Side-chain swaps in a nanobody against a Winogradskyella lipocalin-like protein

The target is a lipocalin-like domain-containing protein from Winogradskyella, or possibly one domain of it. Its site combines aromatic-rich strands with a helical patch and neighbouring loops.

Target sequence: MRTSIYTLLLLLLFTSCKNENVENSKSVNESKPSEQSTETPLEGNWEMIGFYNYKDNKVIDSFRTNEGYRQVKMFNKNKVMWSKLVPTDSIEWFGYGSYTATDSTLTEQMQYGSSVMNQIIAEQKEFNYKLVVTKNTFSQIRTDDEGNAVYSENYRRIN

Starting nanobody: EVQLQESGGGLVQAGGSLRLSCAASGRTSIIFAIGWFRQAPGKEREFVAEILLINDKTYYADSVKGRFTISRDNAKNTVYLQMNSLKPEDTAVYYCAAKDPGGPLFQYWGQGTQVTVSS

The predicted pose of the binder on its target:
């Protein structure tokens, strides 16, 4: 009389991550709401029209977009994204992140993008610029540690 | 700030080879790409080659493709331009240049090194 019953029941409960009760650690974060309601006129869509290099506060070299080179930058209330088309290479160029701005400064926190941009972000996520903005144009100016201009990206509003 | 120093220029016979070096120092962590430019007497400076430090992707002017190779030694912050099959029209001052992320122009430049290719 031989009864080998033996049901090996696979009992692995996949405890999906223990949801501990994701009862918010509300204590930490809700105090930082958006007070970006006074955002500048960067909202909208913009196309680069020029790139300038500086020395001693003077333009010493310039690039104007032509023949298929394009960079478009889009801002909503608190997010920024951009894409670039470079006709001579096959690299994808785009990025997405958050931003804040004053009348004279632009700070971007890049979150992800194309493969090359993700590698840059792994080294540096925050990008700080001086800002010069009008209704239909803006310039973002990279400065050195002494506040001297190094280069600028210069944009015209599309809409 | 970023500083760049070229070396390896000189006089060489047509058909010969030369290797240029570009050593980067200072705030090298901000450098996205390093490239080579050249300027012959009476001519505008022209692009020769570029390497992206993030992924080692390389780009060449058509006039040098197949003859010149850009490479780097990451451990030494040094970029090389191996120039083979040199021609008299390669005679120029060669400049190393670097850029930080974001644009089509190079912001940092070396002093240049003379390459002379005799026929």
């Amino acid at each position: 009389m031989r009864t080998s019953i033996y049901t090996l029941l696979l009992l692995l409960l996949f405890t999906s991550c223990k949801n501990e009760n994701v009862e918010n650690s509300k204590s930490v974060n809700e105090s930082k709401p958006s007070e970006q309601s006074t955002e500048t006129p960067l909202e909208g869509n913009w196309e680069m029209i020029g790139f300038y290099n500086y020395k001693d506060n003077k333009v010493i070299d310039s690039f104007r977009t032509n023949e298929g080179y394009r960079q478009v930058k889009m801002f909503n209330k608190n997010k920024v994204m951009w894409s670039k088309l470079v006709p001579t290479d096959s690299i994808e160029w785009f990025g997405y992140g958050s931003y804040t701005a004053t009348d004279s400064t632009l700070t971007e926190q890049m979150q992800y993008g194309s493969s090359v941009m993700n590698q840059i972000i792994a080294e540096q996520k925050e990008f700080n610029y001086k800002l010069v903005v009008t209704k239909n144009t803006f310039s973002q100016i990279r400065t050195d540690d002494e506040g001297n201009a190094v280069y600028s990206e210069n944009y015209r509003r599309i809409n | 700030e970023v500083q760049l120093q070229e070396s390896g220029g000189g006089l060489v016979q047509a058909g010969g080879s030369l290797r240029l070096s570009c050593a980067a120092s200072g705030r090298t962590s901000i450098i996205f790409a390093i490239g080579w430019f050249r300027q012959a007497p009476g001519k505008e400076r022209e692009f020769v080659a570029e390497i992206l430090l993030i992924n080692d992707k390389t780009y060449y002017a058509d006039s040098v493709k197949g003859r010149f190779t850009i490479s780097r030694d990451n451990a030494k912050n040094t970029v090389y331009l191996q120039m083979n099959s040199l021609k008299p029209e390669d005679t120029a001052v060669y400049y190393c240049a670097a850029k930080d992320p974001g644009g089509p122009l190079f912001q940092y430049w070396g002093q240049g090194t003379q390459v002379t290719v005799s026929s």

Initially, the binder's third complementarity-determining region (CDR3) lies across target Phe51, Asn53, Phe63 and Tyr151, while CDR1 and CDR2 reach the helical patch. Numbering is sequential along each chain. All structures and binding outcomes here are computed, with no experimental measurements behind them.

1. On this prediction, D100L would make binding essentially no different. In CDR3, Asp100 forms a salt bridge with target Arg142 and a hydrogen bond to target Tyr151. Leucine keeps only the packing against that tyrosine, suggesting that the polar contacts bring little net benefit. The starting nanobody remains the working design.

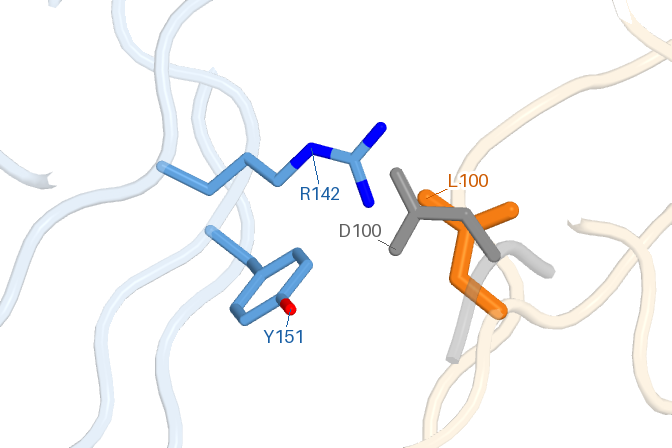
D100L, with the old side chain in gray, the new in orange, and target Arg142 and Tyr151 in blue. Only one of the repeated predictions is pictured each time, with dashes for its possible hydrogen bonds; the text counts only contacts that most of the models share.

2. Applied together, P101R, P104L and L105R are predicted to be highly detrimental to binding. The original CDR3 residues cover target Ile120, Phe51, Phe63 and Tyr69, whereas the variant cannot be placed reliably. Charged side chains may suit this nonpolar surface poorly, and losing the prolines may loosen the loop.

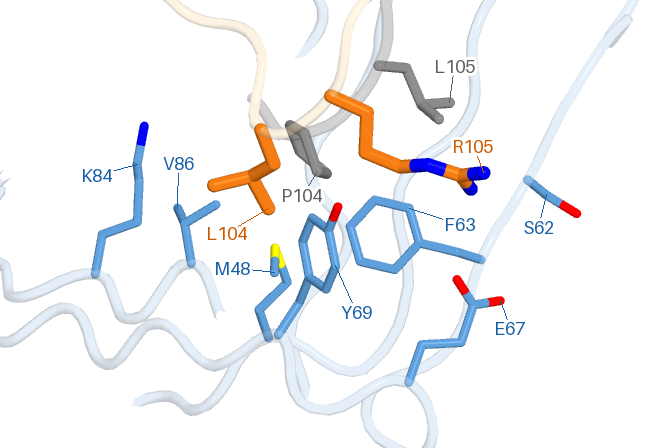
L105R and P104L with target Phe63, Tyr69 and Lys84.

3. If G102F is applied, binding is expected to go up. Gly102 in CDR3 only grazes target Lys84, while phenylalanine reaches target Met117 and Phe127, probably burying hydrophobic surface that glycine leaves uncovered. Binder Tyr108 also gains contact with target Val150. This becomes the working design.

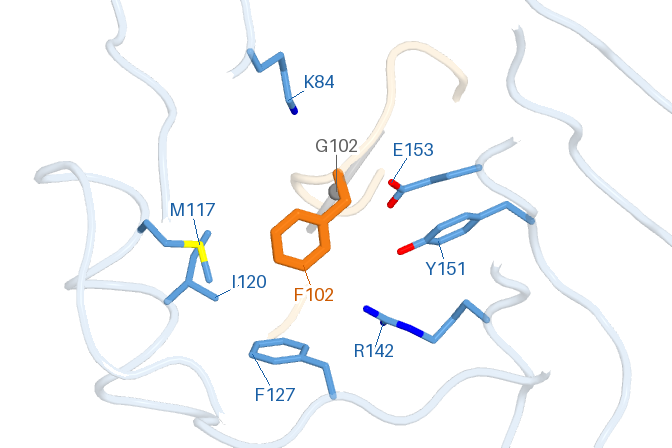
G102F with target Lys84, Met117 and Phe127.

4. Under the D100P variant, the modelled interaction is strongly disfavoured. Binder position 100 loses its hold on target Arg142 and Tyr151. Since leucine gives up the same polar bonds without penalty, proline's restricted backbone is the likelier cause.

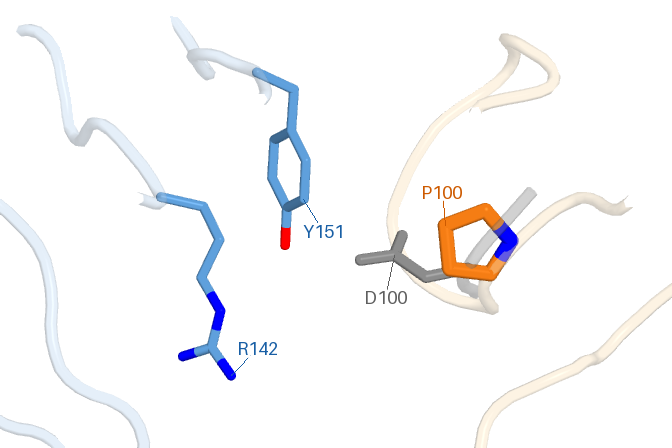
D100P with target Arg142 and Tyr151.

5. After R27H, L105K and Q107M, the nanobody is predicted to bind much more loosely. Binder Lys105 gains a salt bridge to target Asp61 but sheds most of leucine's packing, and binder Met107 cannot keep glutamine's hydrogen bond to target Asn53. The pose shifts, with CDR1 position 27 still peripheral. The new charge pair apparently fails to repay these losses.

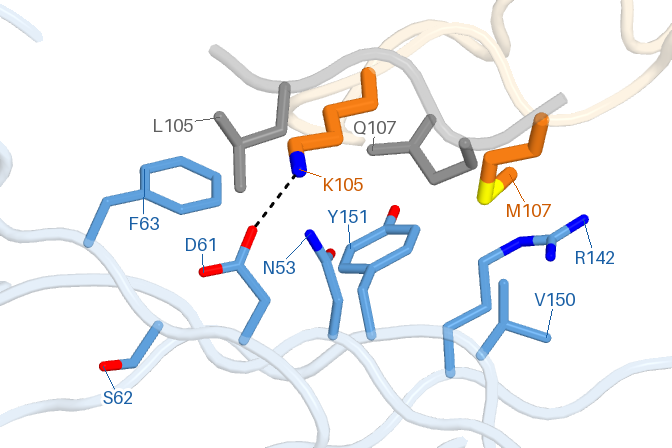
L105K and Q107M with target Asn53, Asp61 and Phe63.

6. On this prediction, F32L with Q107N would make binding far weaker. Leu32 in CDR1 still meets target Trp93, and binder Asn107 still hydrogen-bonds to target Asn53, though it no longer reaches Val150. These modest contact changes do not explain so large a loss.

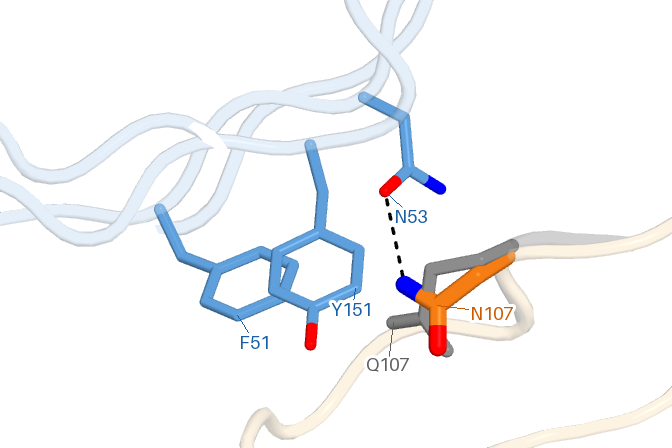
Q107N with target Phe51, Asn53 and Tyr151, the old binder superimposed on the new pose.

7. Applied to this binder, D100L and P101I are predicted to be beneficial for binding. Leu100 only brushes the target, while binder position 101 leaves target Lys84, Trp93 and Ile120 for Phe51 and Tyr151, plausible partners for a branched hydrocarbon. In the shifted pose, binder Phe102 trades target Met117 and Phe127 for Trp93 and Lys84, bonding to the latter through the backbone. The earlier neutrality of D100L points to P101I or the combination, and both enter the working design.

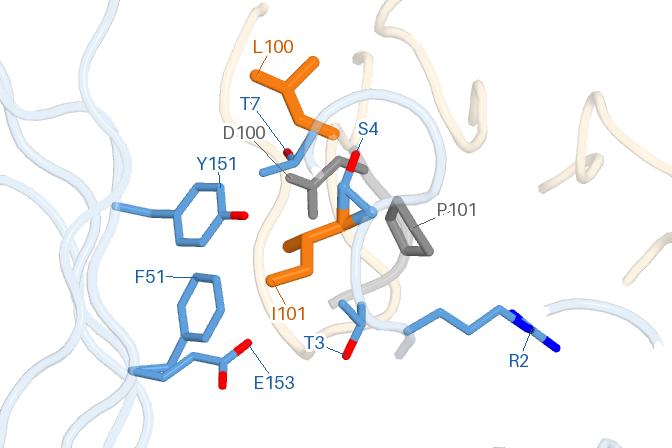
P101I and D100L with target Phe51, Tyr151 and Glu153.

8. If L53R, D56G and F106Y are applied, computed binding goes up. In CDR2, Arg53 forms a salt bridge with target Glu123 where leucine had no lasting contact, and position 56 stays unengaged. Binder Tyr106 preserves the backbone hydrogen bond to target Asn53. As the pose shifts, binder Leu52, Ile54 and Asn55 gain target Val116, Glu123 and Gln119, respectively. Closer engagement of the helical patch may explain the gain, although no swap is isolated. All three are carried forward.

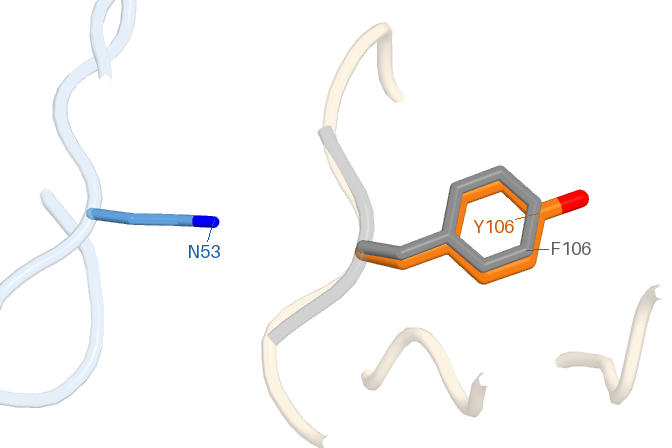
F106Y with target Asn53.

9. With F102L and P104I, interaction is predicted to be disfavoured. Binder Leu102 keeps target Trp93 and finds Trp82, Met117 and Phe127, but loses Val86, Ile91 and the backbone bond to Lys84. Binder Ile104 adds target Met48 to proline's contacts. The lost bond or proline's rigidity may matter more than the new packing.

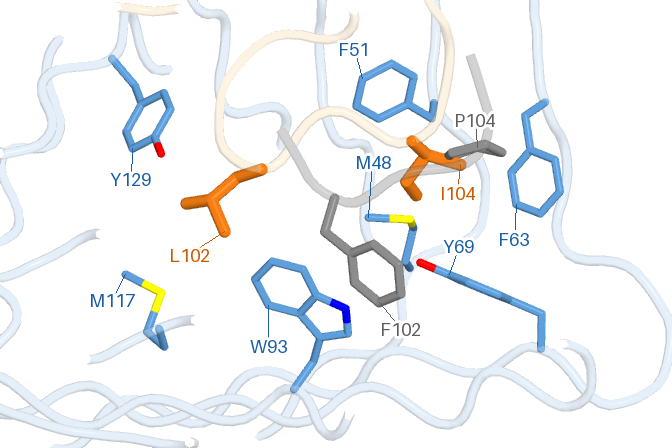
F102L and P104I with target Met48, Trp93 and Met117.

10. After F32V and L105F, much looser binding is expected. Binder Phe32 ordinarily covers target Trp93, Val116 and Ile120, and binder Leu105 fits against target Phe51 and Phe63. Valine may be too small or phenylalanine too bulky, but no dependable pose is available to distinguish these explanations.

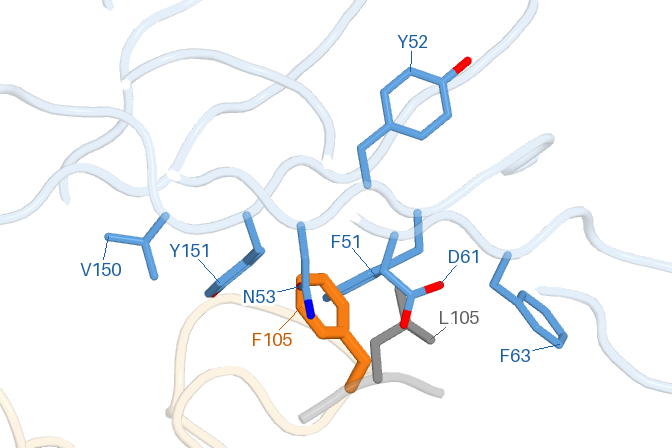
L105F superimposed on the earlier pose, with target Phe51, Asn53 and Phe63.

11. On this prediction, I30F with L105P would make binding far weaker. Phe30 in CDR1 rests against target Arg142, which isoleucine only skims. The pose changes, and binder Pro105 meets target Tyr69 and Val86 instead of leucine's patch around Phe51 and Phe63. Vacating that patch plausibly outweighs the CDR1 gain.

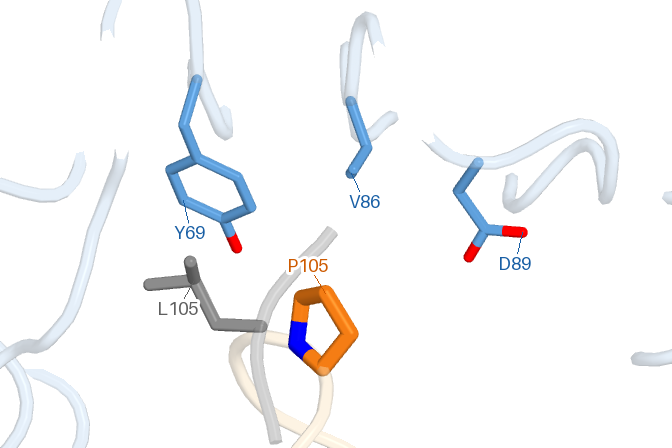
L105P with target Tyr69, Val86 and Asp89, the old binder superimposed on the new pose.

12. Together, F102S, L105Y and Y106A are predicted to be highly detrimental to binding. Binder Ser102 adds a hydrogen bond to target Lys84 but loses Val86 and Ile91. Binder Tyr105 retains only target Phe51 and Phe63, while binder Ala106 keeps the backbone bond to target Asn53. Diminished packing is a likely cause.

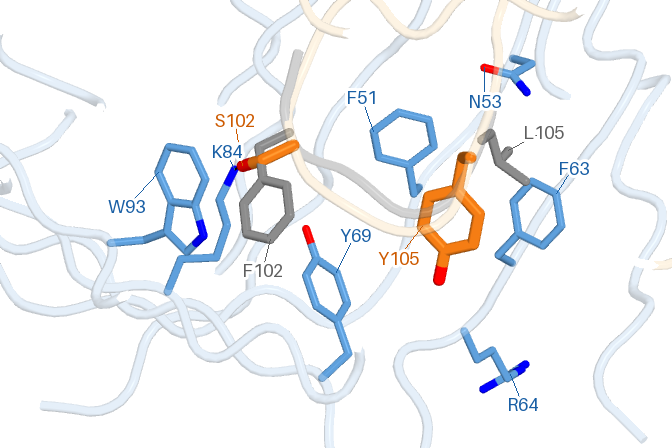
L105Y and F102S with target Phe51, Phe63, Lys84 and Trp93.

13. If G103Y is applied, predicted binding goes down sharply. Gly103 in CDR3 scarcely meets the target, whereas tyrosine lies against target Phe51, Phe63 and Tyr151. The pose shifts and binder Ile101 loses target Phe51 and Tyr151, suggesting that the new ring displaces a useful neighbour.

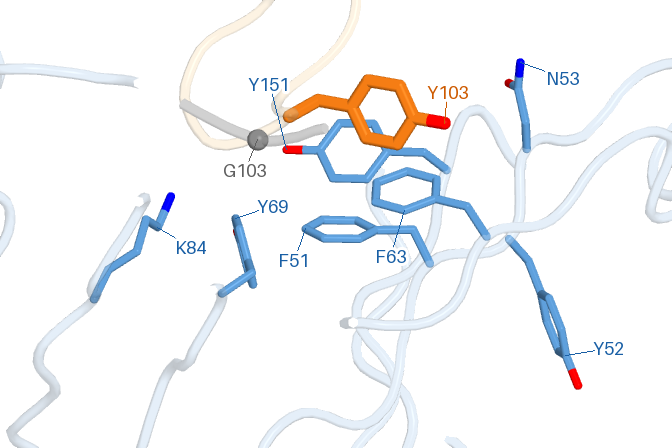
G103Y with target Phe51, Phe63 and Tyr151.

14. Under I54T, L105F and Q107I, the modelled interaction is strongly disfavoured. No reliable pose emerges, so any explanation is tentative. Threonine may weaken binder Ile54's packing against target Gln119 and Glu123, phenylalanine may crowd leucine's niche, and isoleucine lacks the amide that bonds to target Asn53.

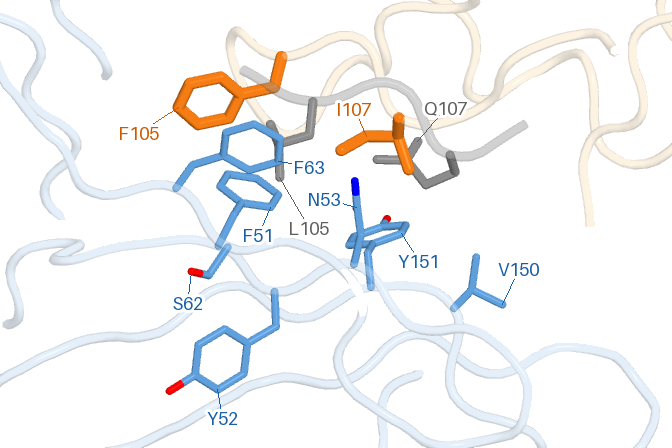
L105F and Q107I with target Asn53, Phe63 and Tyr151.

15. After I101P and Q107G, the nanobody is expected to bind far more loosely, and its placement is uncertain. The swaps remove side chains that cover target Phe51, Asn53, Val150 and Tyr151. Proline is accommodated at binder position 101 in earlier designs, so the cost may lie in its new context or in losing glutamine.

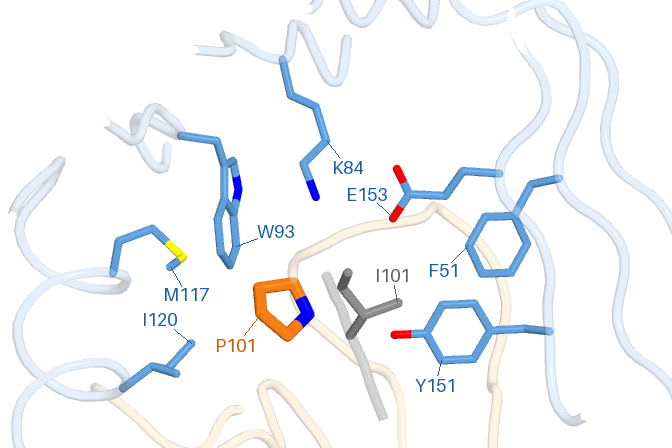
I101P with target Phe51, Trp93 and Tyr151.

16. On this prediction, R53L, F102Q and P104S would make binding much weaker. Binder Leu53 forfeits the salt bridge to target Glu123, and binder Ser104 largely releases target Phe51, Phe63 and Tyr69. Binder Gln102 gains a hydrogen bond to target Asp89 but loses Val86 and Ile91. The added polarity seems a poor substitute for packing and charge pairing.

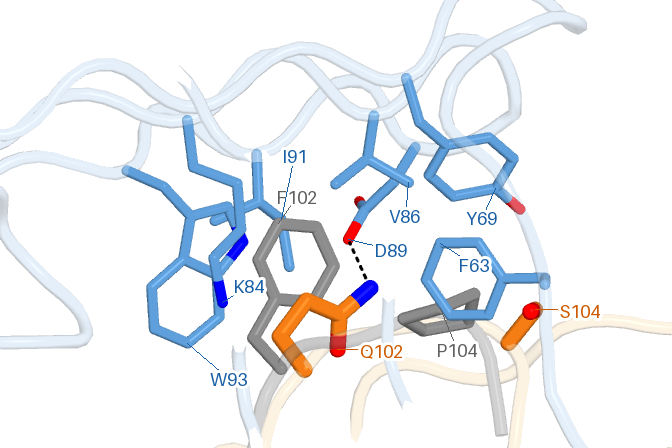
F102Q and P104S with target Phe63, Asp89 and Trp93.

17. Applied alone, L52A is predicted to be detrimental to binding. Leu52 in CDR2 sits against target Ile91 and Val116, which alanine appears too short to reach. Binder Phe32, Asn55 and Phe102 also lose contacts, suggesting that leucine supports the surrounding interface.

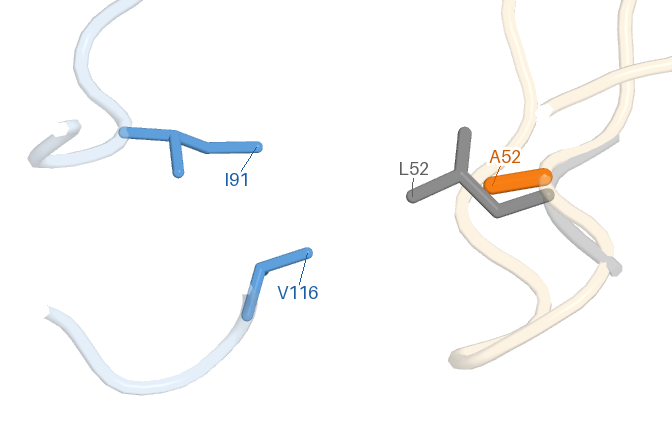
L52A with target Ile91 and Val116.

Design 8 is the best overall, carrying L53R, D56G, D100L, P101I, G102F and F106Y. It is predicted to bind far better than the starting nanobody, through a confidently modelled interface.

Final sequence: EVQLQESGGGLVQAGGSLRLSCAASGRTSIIFAIGWFRQAPGKEREFVAEILRINGKTYYADSVKGRFTISRDNAKNTVYLQMNSLKPEDTAVYYCAAKLIFGPLYQYWGQGTQVTVSS

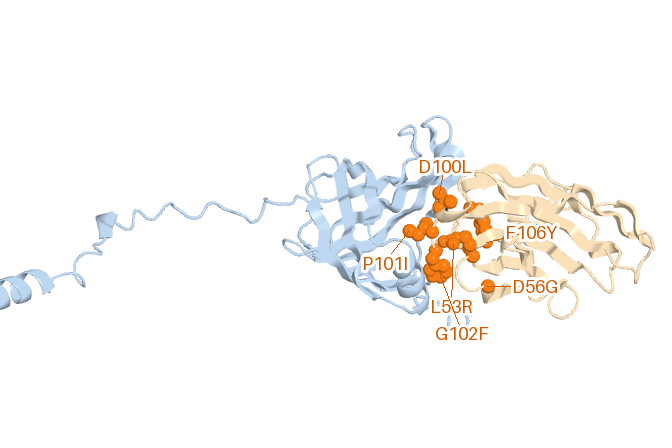
The final complex, with the target in pale blue, the binder in pale orange and side chains differing from the start as orange spheres.

The predictions favour a hydrophobic CDR3 of particular shape. Binder Ile101, Pro104 and Leu105 cover the aromatic surface around target Phe51, while binder Phe102 sets a ring against target Lys84, Val86, Ile91 and Trp93. Binder Gln107 and the backbone at position 106 provide hydrogen bonds to target Asn53. At the helical patch, the preferred binder combines large nonpolar residues at positions 32 and 52 with a positive side chain at 53, facing target Glu123.

The predictions argue directly against proline at binder position 100, tyrosine at 103 and alanine at 52. Every design replacing binder Phe32, Pro104, Leu105 or Gln107 also fares worse, though always with accompanying swaps. Overall, they favour adding polar contacts where the existing hydrophobic packing is preserved.